The chemical problem at this site on bacterial GDP-mannose pyrophosphatase is that exposed hydrophobic side chains lie among charged residues and loops. A binder has to cover nonpolar surface without stripping water from polar groups it cannot pair with.

Target sequence: MKKQIGPWTRLTSDLKYENPWIQVFHEGVITPGNTEGIYGRVHFKGTAVGIVPVDNEGNTWLVGQYRYTLDEYSWEIPMGGCPHGEEPIDTAHRELSEETGLTANIMIEIQKLHTSNSITDEAGYVFLATDLTEGDMQLEATEDITVKKLPLDDAIEWAMSGRITDAVSVAALLKIAVLRKNDEFWPQVP

Starting minibinder, 92 residues: SLLFAAPLILLLNLILRQPGNMRNAARTLEQFRKAFDDKPFSVRSVKILIPLLRKVLAKSKDPKVRKVVRQLIAQAERKLPQVEREEARRRQ

Predicted complex (target, then binder):
Amino acid sequence: MKKQIGPWTRLTSDLKYENPWIQVFHEGVITPGNTEGIYGRVHFKGTAVGIVPVDNEGNTWLVGQYRYTLDEYSWEIPMGGCPHGEEPIDTAHRELSEETGLTANIMIEIQKLHTSNSITDEAGYVFLATDLTEGDMQLEATEDITVKKLPLDDAIEWAMSGRITDAVSVAALLKIAVLRKNDEFWPQVP
Amino acid sequence: SLLFAAPLILLLNLILRQPGNMRNAARTLEQFRKAFDDKPFSVRSVKILIPLLRKVLAKSKDPKVRKVVRQLIAQAERKLPQVEREEARRRQ
Repeated sequence: MKKQIGPWTRLTSDLKYENPWIQVFHEGVITPGNTEGIYGRVHFKGTAVGIVPVDNEGNTWLVGQYRYTLDEYSWEIPMGGCPHGEEPIDTAHRELSEETGLTANIMIEIQKLHTSNSITDEAGYVFLATDLTEGDMQLEATEDITVKKLPLDDAIEWAMSGRITDAVSVAALLKIAVLRKNDEFWPQVP
Repeated sequence: SLLFAAPLILLLNLILRQPGNMRNAARTLEQFRKAFDDKPFSVRSVKILIPLLRKVLAKSKDPKVRKVVRQLIAQAERKLPQVEREEARRRQ
């Protein structure tokens, strides 16, 4: 059965692979240029949630871990998956606490993004977390995760210099940098 | 100072620019309402907040957002003379 998707027409859709996190489809389409084509589509069963915690002294927290898909160590903002049926803001609280031990009394969504919209529908939500209380981490014993507290300015520089390459992390840190320089959004004298 | 006024100012500006994207706006504003009276402010920050809150009230059609914003306006208006007196004393 044909389905119109904006200027595209989906002719066929075959599920080729599935695991707990994704479905991969091979689809026959008519392109906006009115030609027959193929589209490989990855559906994500959940969404990404990233958190930038900021304390009263201008510090933030990053999480370091070895990333299987990259075969590299990666520094990122605290982050986790939001399953269906959970609100991203609730995921933000949970993941922040689990990875860093931080509780935030203020959690503000500052950005929605799509991670790679030509191949996947994966969305990401970025939160600013303030009014922080330190508590016990609840890390599972399975991940080699390192938590680093550092000045927010240094984390932003890591995003600027390419030391951080995770798209959600880079977007989050650079948005904060832009917001902080705009007196409308972030007055320098509270 | 970064603890409270700046994040609230940020939230209000995000609401004004992206009203359809703030599905948790009332819940987030309620966080600020509950804590407002116990937090320190400067005169400048309260004077920035009051007109921003009034802009959000004028533009929002969400009754939950409108209710919390009205409460925040009342809180900010009560806070202003208090912080003005405090800053005047420090200059002596």

All structures and binding effects here are model predictions, and experiments might show something different. Each step makes substitutions in the parent sequence, meaning the best design so far.

## Step 1: S1W+A5L+R27L

Binder S1 and A5 have no steady target contacts, while R27 forms a salt bridge with target D90. Predicted engagement of the target wanes, so the parent sequence stays.

W1 reaches target V189 and L5 finds no partner. L27 lies against target E87 but cannot pair with a carboxylate, and the bridge from binder K39 to target D131 also disappears. Lost charge pairing plausibly outweighs the added nonpolar contact.

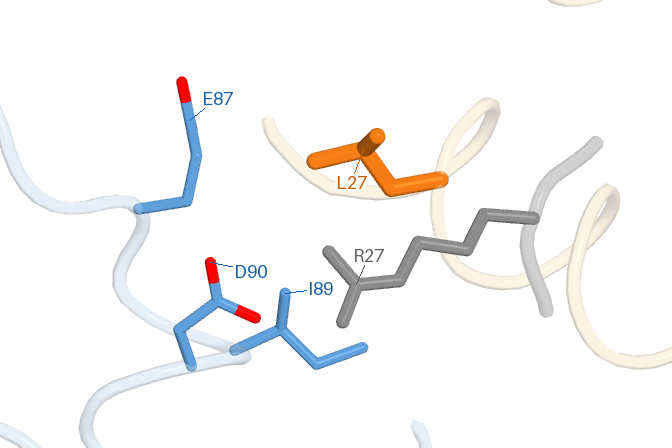
R27L near target E87, I89 and D90, with the old side chain gray, the new one orange and target residues blue. The close-ups each come from a single predicted structure, whose polar contacts are dashed; the description keeps to bonds found in a majority of the models.

## Step 2: L14Y

Binder L14, in helix 1, rests against target I110 and F185. There is reason to expect that L14Y weakens binding, and it is dropped.

Y14 contacts target I110 and L179 and hydrogen-bonds to K175 and the I110 backbone. These contacts look favorable and do not explain the loss, though burying a hydroxyl may cost more than its hydrogen bonds return.

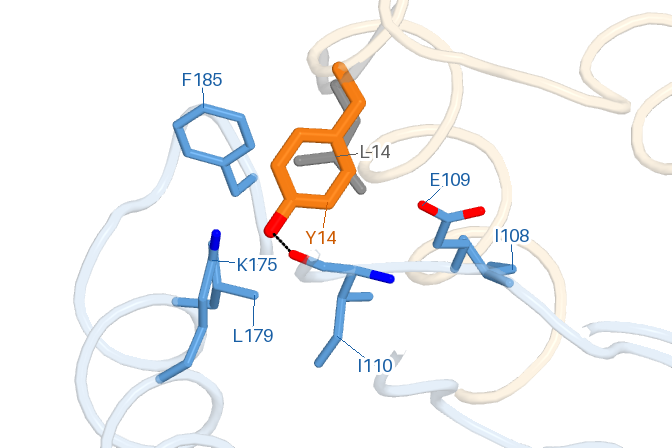
L14Y among target I110, K175, L179 and F185.

## Step 3: P7L+L10W+N13A

In helix 1, P7 grazes target I108 and T130, and L10 sits against target L179, F185 and W186. Binder N13 touches target F185 and hydrogen-bonds to the E184 backbone. The variant's predicted grip is no tighter or looser than before, and the parent sequence stays.

The binder shifts, with L7 covering target I108, L128, T130 and W186, and W10 meeting target I108, I110 and L179. A13 loses the asparagine's contacts, so gains and losses may cancel.

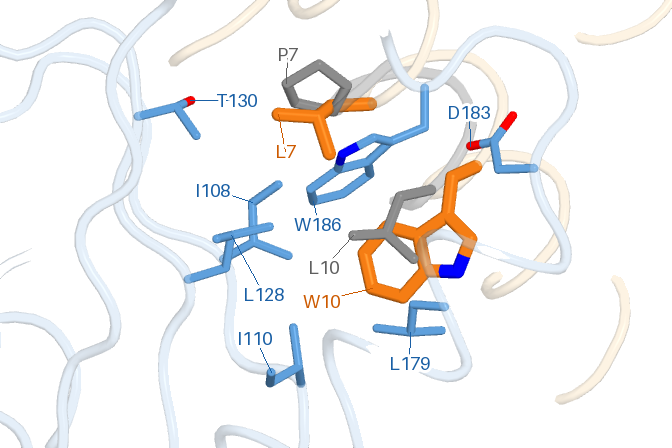
L10W and P7L near target I108, I110, L128, T130, L179 and W186.

## Step 4: A6V+L10M+N24Y

Binder A6 only brushes target F185 and W186, L10 contacts both along with target L179, and the binder's loop residue N24 touches target I89. This variant's computed binding is far stronger than that of the parent sequence, and all three substitutions carry forward.

V6 settles against target W186, and flexible M10 reaches target I108 and L128 while keeping F185 and W186. Y24 spreads over target I89, E109 and F127 and hydrogen-bonds to E87, a sensible use of tyrosine on a partly acidic surface. Better coverage of both patches probably helps, but no single substitution can take the credit.

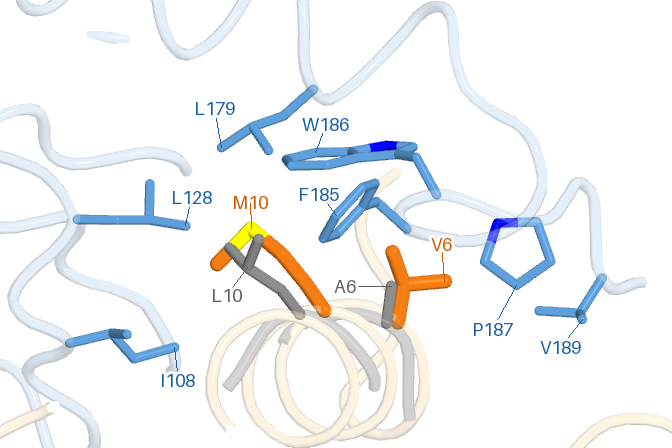
L10M and A6V near target I108, L128, F185 and W186.

## Step 5: P7M

Binder P7 now leans on target T130. P7M classifies as affinity-enhancing in the prediction and joins the parent sequence.

M7 keeps target T130 and extends to I108, L128 and W186, probably filling hydrophobic space that proline cannot reach. Removing proline may also steady helix 1. Elsewhere, binder Q18 gains a hydrogen bond to target K175.

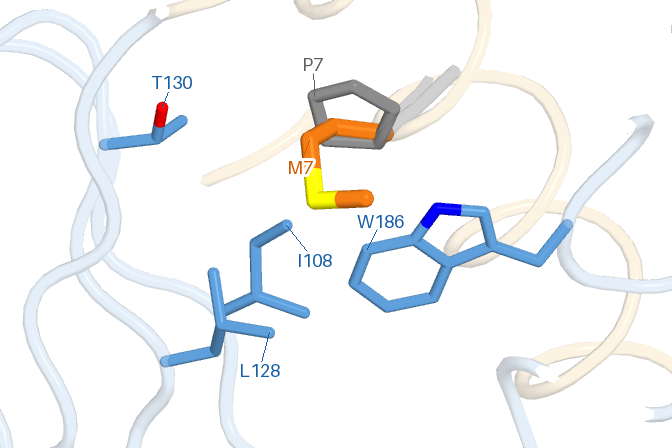
P7M beside target I108, L128, T130 and W186.

## Step 6: L3F+S42F

Binder L3 skims target V54, D55, N56, T130 and W186, while S42 hydrogen-bonds to the backbone of target P190. Modelled engagement wanes, and neither substitution is kept.

F3 contacts target V54, N56 and W186, and F42 lies on target P190 without serine's hydrogen bond. Binder Q18 also releases target K175. The rings may not repay the lost polar contacts, though either substitution could be responsible.

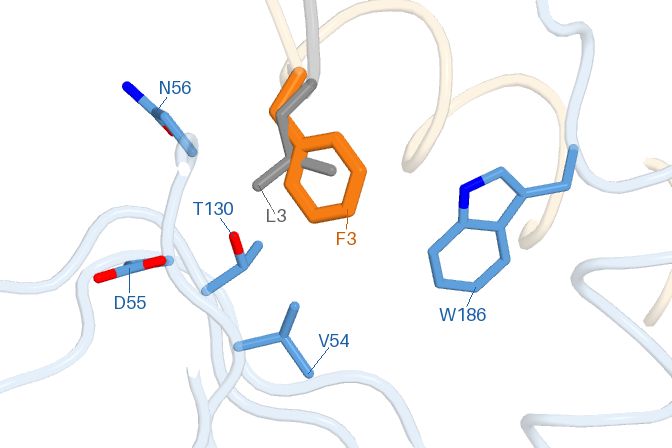
L3F near target V54, N56 and W186.

## Step 7: M7V+M10L+M22N

Binder M7 and M10 share target I108, L128 and W186, and M22 lightly touches target E109. These substitutions are expected to make binding neither stronger nor weaker, so the methionines stay.

V7 retains target I108 and L128, L10 returns to target L179, F185 and W186, and N22 has no steady partner. The hydrophobic patch seems to accept more than one aliphatic arrangement.

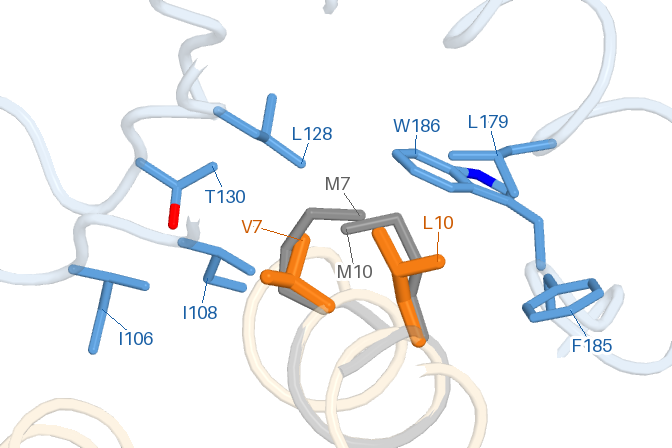
M10L and M7V near target I108, L128, L179, F185 and W186.

## Step 8: K39Y

K39, in a binder loop, forms a salt bridge with target D131. The variant's predicted grip is looser than before, and lysine stays.

Y39 hydrogen-bonds to the same aspartate, with no other contacts changing. A neutral hydroxyl is probably a poorer partner for this carboxylate than a positive charge.

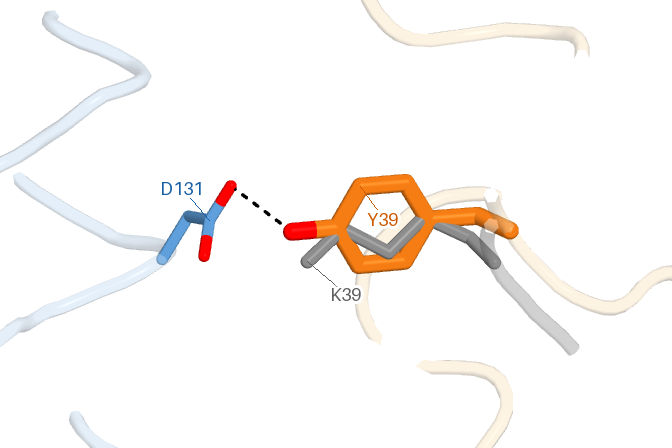
K39Y beside target D131.

## Step 9: Y24E+Q31K

Binder Y24 hydrogen-bonds to target E87 and covers P88, I89, E109 and F127. In binder helix 2, Q31 touches target I106 and hydrogen-bonds to the M107 backbone. Computed binding is weaker than that of the parent sequence, which is retained.

E24 keeps target I89 but puts negative charge beside E87, while K31 loses the backbone bond and only grazes target N105 and I106. Repulsion, lost ring contacts and the missing hydrogen bonds could all contribute.

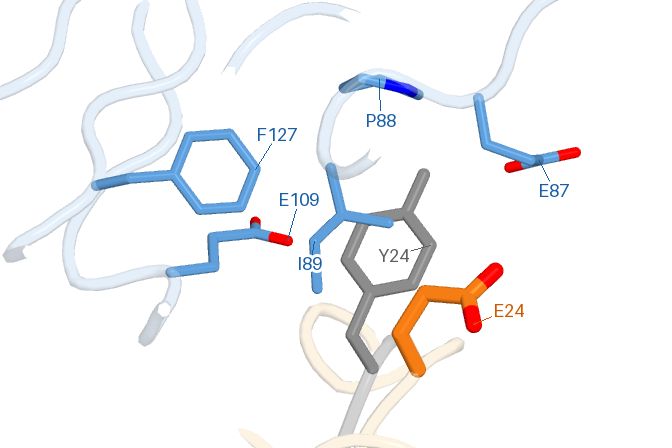
Y24E among target E87, P88, I89, E109 and F127.

## Step 10: V6M+F32I

Binder V6 contacts target W186, P187 and P190, and F32 in helix 2 spans target I106 and I108. The pair is predicted to be strongly affinity-reducing and is discarded.

M6 touches target W186 and V189, while the smaller I32 keeps only target I106. Binder Q31 also slips off that isoleucine. Losing the ring's reach to target I108 is a plausible cause, but its effect cannot be separated from V6M.

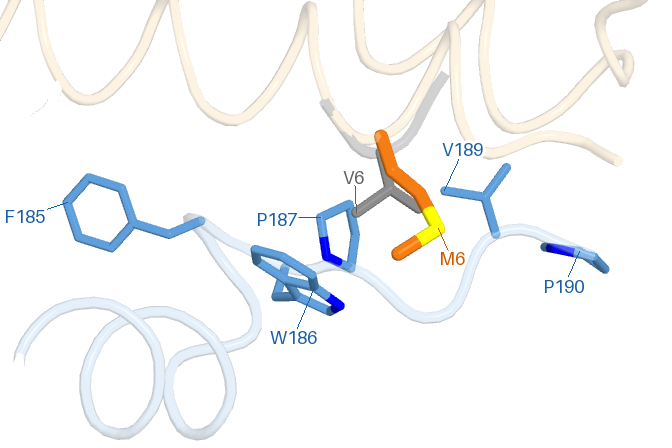
V6M near target W186, P187, V189 and P190.

## Step 11: R17K+A76L

Binder R17 forms a salt bridge with target E184 and rests on F185, whereas A76 in binder helix 4 has no steady target contact. Predicted engagement intensifies, and both substitutions enter the parent sequence.

K17 keeps the same partners, and L76 remains off the interface. Binder Q31 gains target N105, while binder L14 loses target I110. These changes do not explain the improvement or show which substitution supplies it.

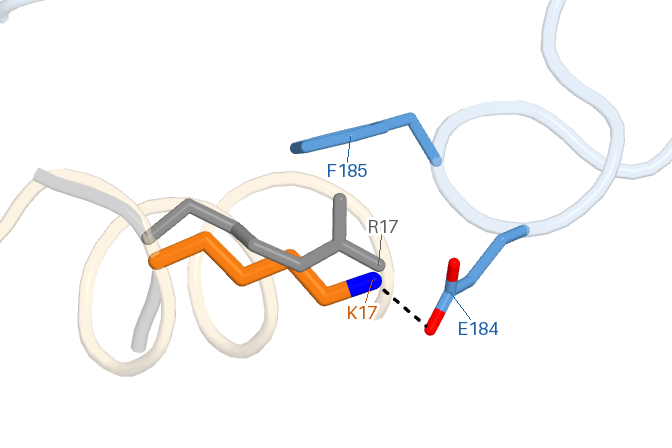
R17K beside target E184 and F185.

## Step 12: M10L+N21K+Y24H

Binder M10 contacts target I108, F185 and W186, and N21 brushes target E109, I110 and K112. Y24 engages target E87, I89, E109 and F127. There is reason to expect unchanged binding, so the parent sequence stays.

L10 trades target I108 for L179, and K21 merely skims target E109. H24 contacts target P88, I89, Y125 and F127 and hydrogen-bonds to E109 and the I89 backbone, but binder R23 loses its bridge to target E109. Histidine appears to offer another workable polar ring here.

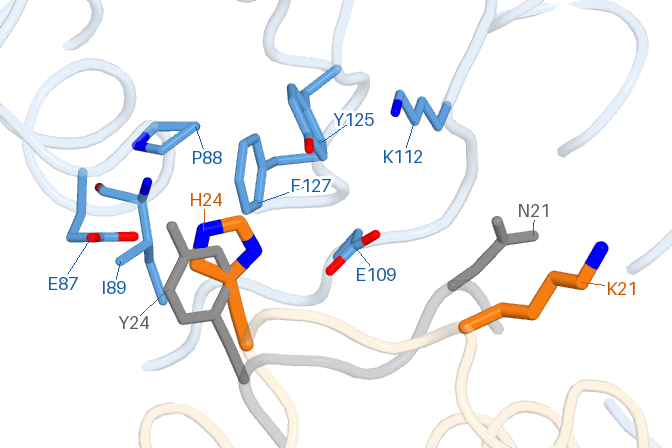
Y24H and N21K near target E87, I89, E109, Y125 and F127.

## Step 13: R23Y+Q31L+K39R

Binder R23 pairs with target E109 and touches Y125. Q31 contacts target N105, I106 and the M107 backbone, and K39 pairs with target D131. The variant's predicted grip is far looser, and it is set aside.

The binder cannot be placed reliably, so its new contacts are unknown. Y23 lacks arginine's charge and L31 lacks glutamine's hydrogen-bonding amide, making them likelier suspects than the charge-preserving K39R, although none is isolated.

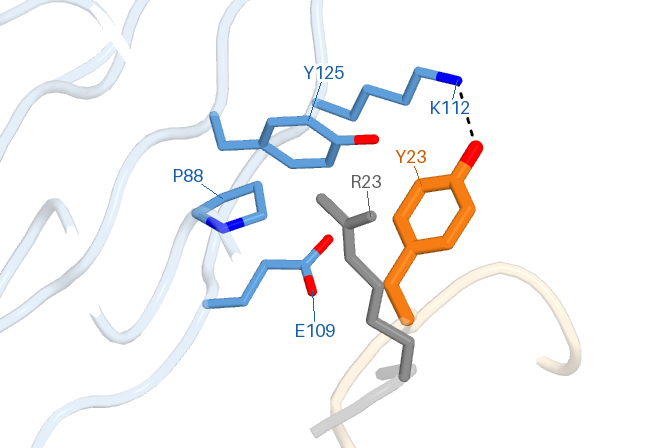
R23Y with target P88, E109, K112 and Y125.

## Step 14: L3T

Binder L3, early in helix 1, rests against target V54. Modelled binding of L3T is weaker than that of the parent sequence, so leucine stays.

T3 only grazes target V189, and its neighbors rearrange: binder F4 loses target I106, and binder V6 loses target P187. A shorter, polar, beta-branched residue may seat this end of the helix less well.

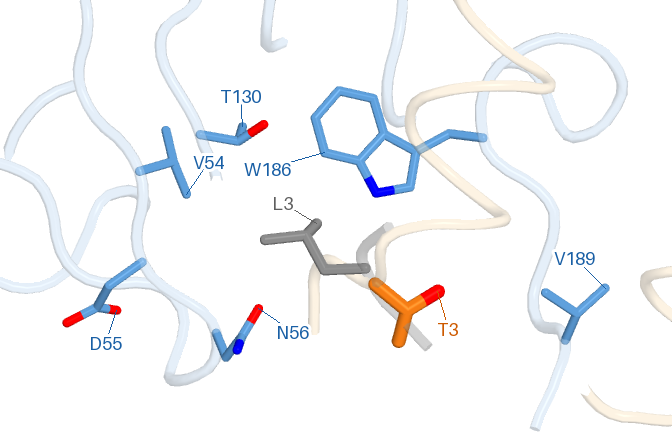
L3T near target V54, N56, W186 and V189.

## Step 15: V6R

Binder V6 sits against target W186, P187 and P190. V6R classifies as affinity-neutral in the prediction and is not adopted.

R6 keeps target W186 and P190 and hydrogen-bonds to the P187 and Q188 backbone. Binder M10, however, loses target I108 and F185, which may offset the new bonds.

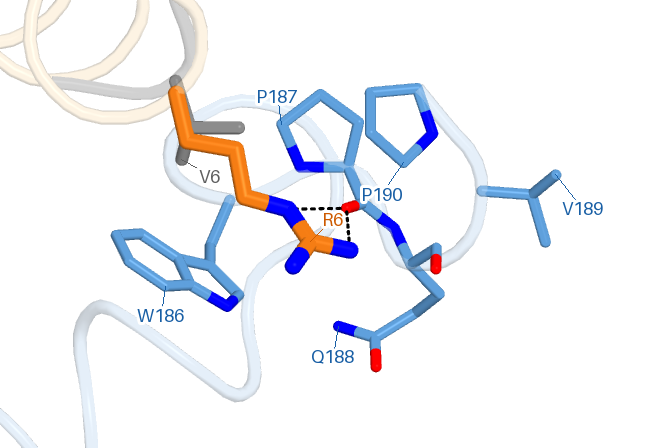
V6R beside target W186, P187, Q188 and P190.

## Step 16: Q18N

Binder loop residue Q18 hydrogen-bonds to target K175. Predicted engagement persists essentially unchanged, and glutamine stays.

The shorter N18 makes no steady contact, suggesting that this hydrogen bond contributes little, perhaps because water replaces it easily.

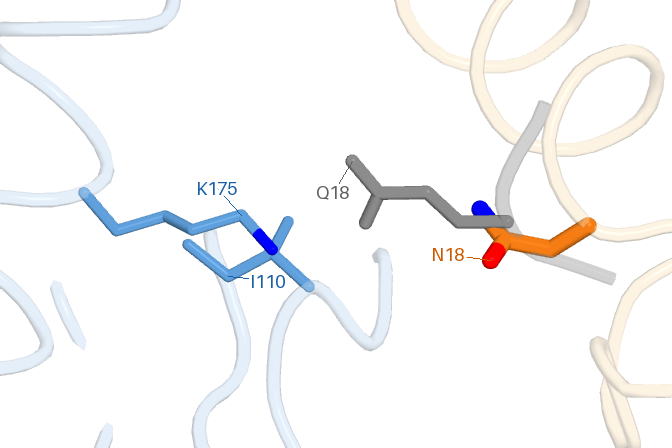
Q18N near target I110 and K175.

## The resulting design

The best design is the step 11 variant, carrying A6V+P7M+L10M+R17K+N24Y+A76L. It is predicted to bind far better than the start, with a confidently modelled interface.

Final sequence: SLLFAVMLIMLLNLILKQPGNMRYAARTLEQFRKAFDDKPFSVRSVKILIPLLRKVLAKSKDPKVRKVVRQLIAQLERKLPQVEREEARRRQ

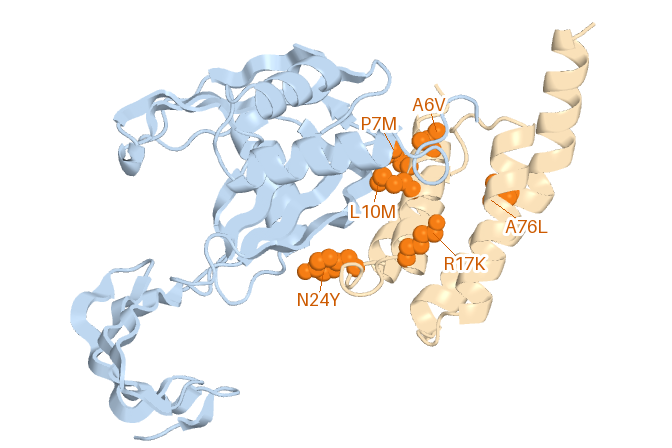
The final complex, with the target pale blue, the binder pale orange and side chains that differ from the start as orange spheres.

## What this target wants

The predictions favor a nonpolar helix face over target I108, L128, F185 and W186. Binder positions 6, 7 and 10 supply it, with the clearest evidence for methionine over proline at 7. Some alternatives are tolerated, including arginine at 6 and leucine at 10. Leucine is favored at binder positions 3 and 14, and F32 appears worth keeping over target I106 and I108.

Around that patch, the predictions favor a hydrogen-bonding ring at binder position 24, glutamine at 31, and positive residues at 17, 23, 27 and 39 facing target E184, E109, D90 and D131, respectively. Of these, only position 39 is tested alone. They argue against removing those charges, placing an acid beside target E87, or assuming that a larger side chain with extra hydrogen bonds must help.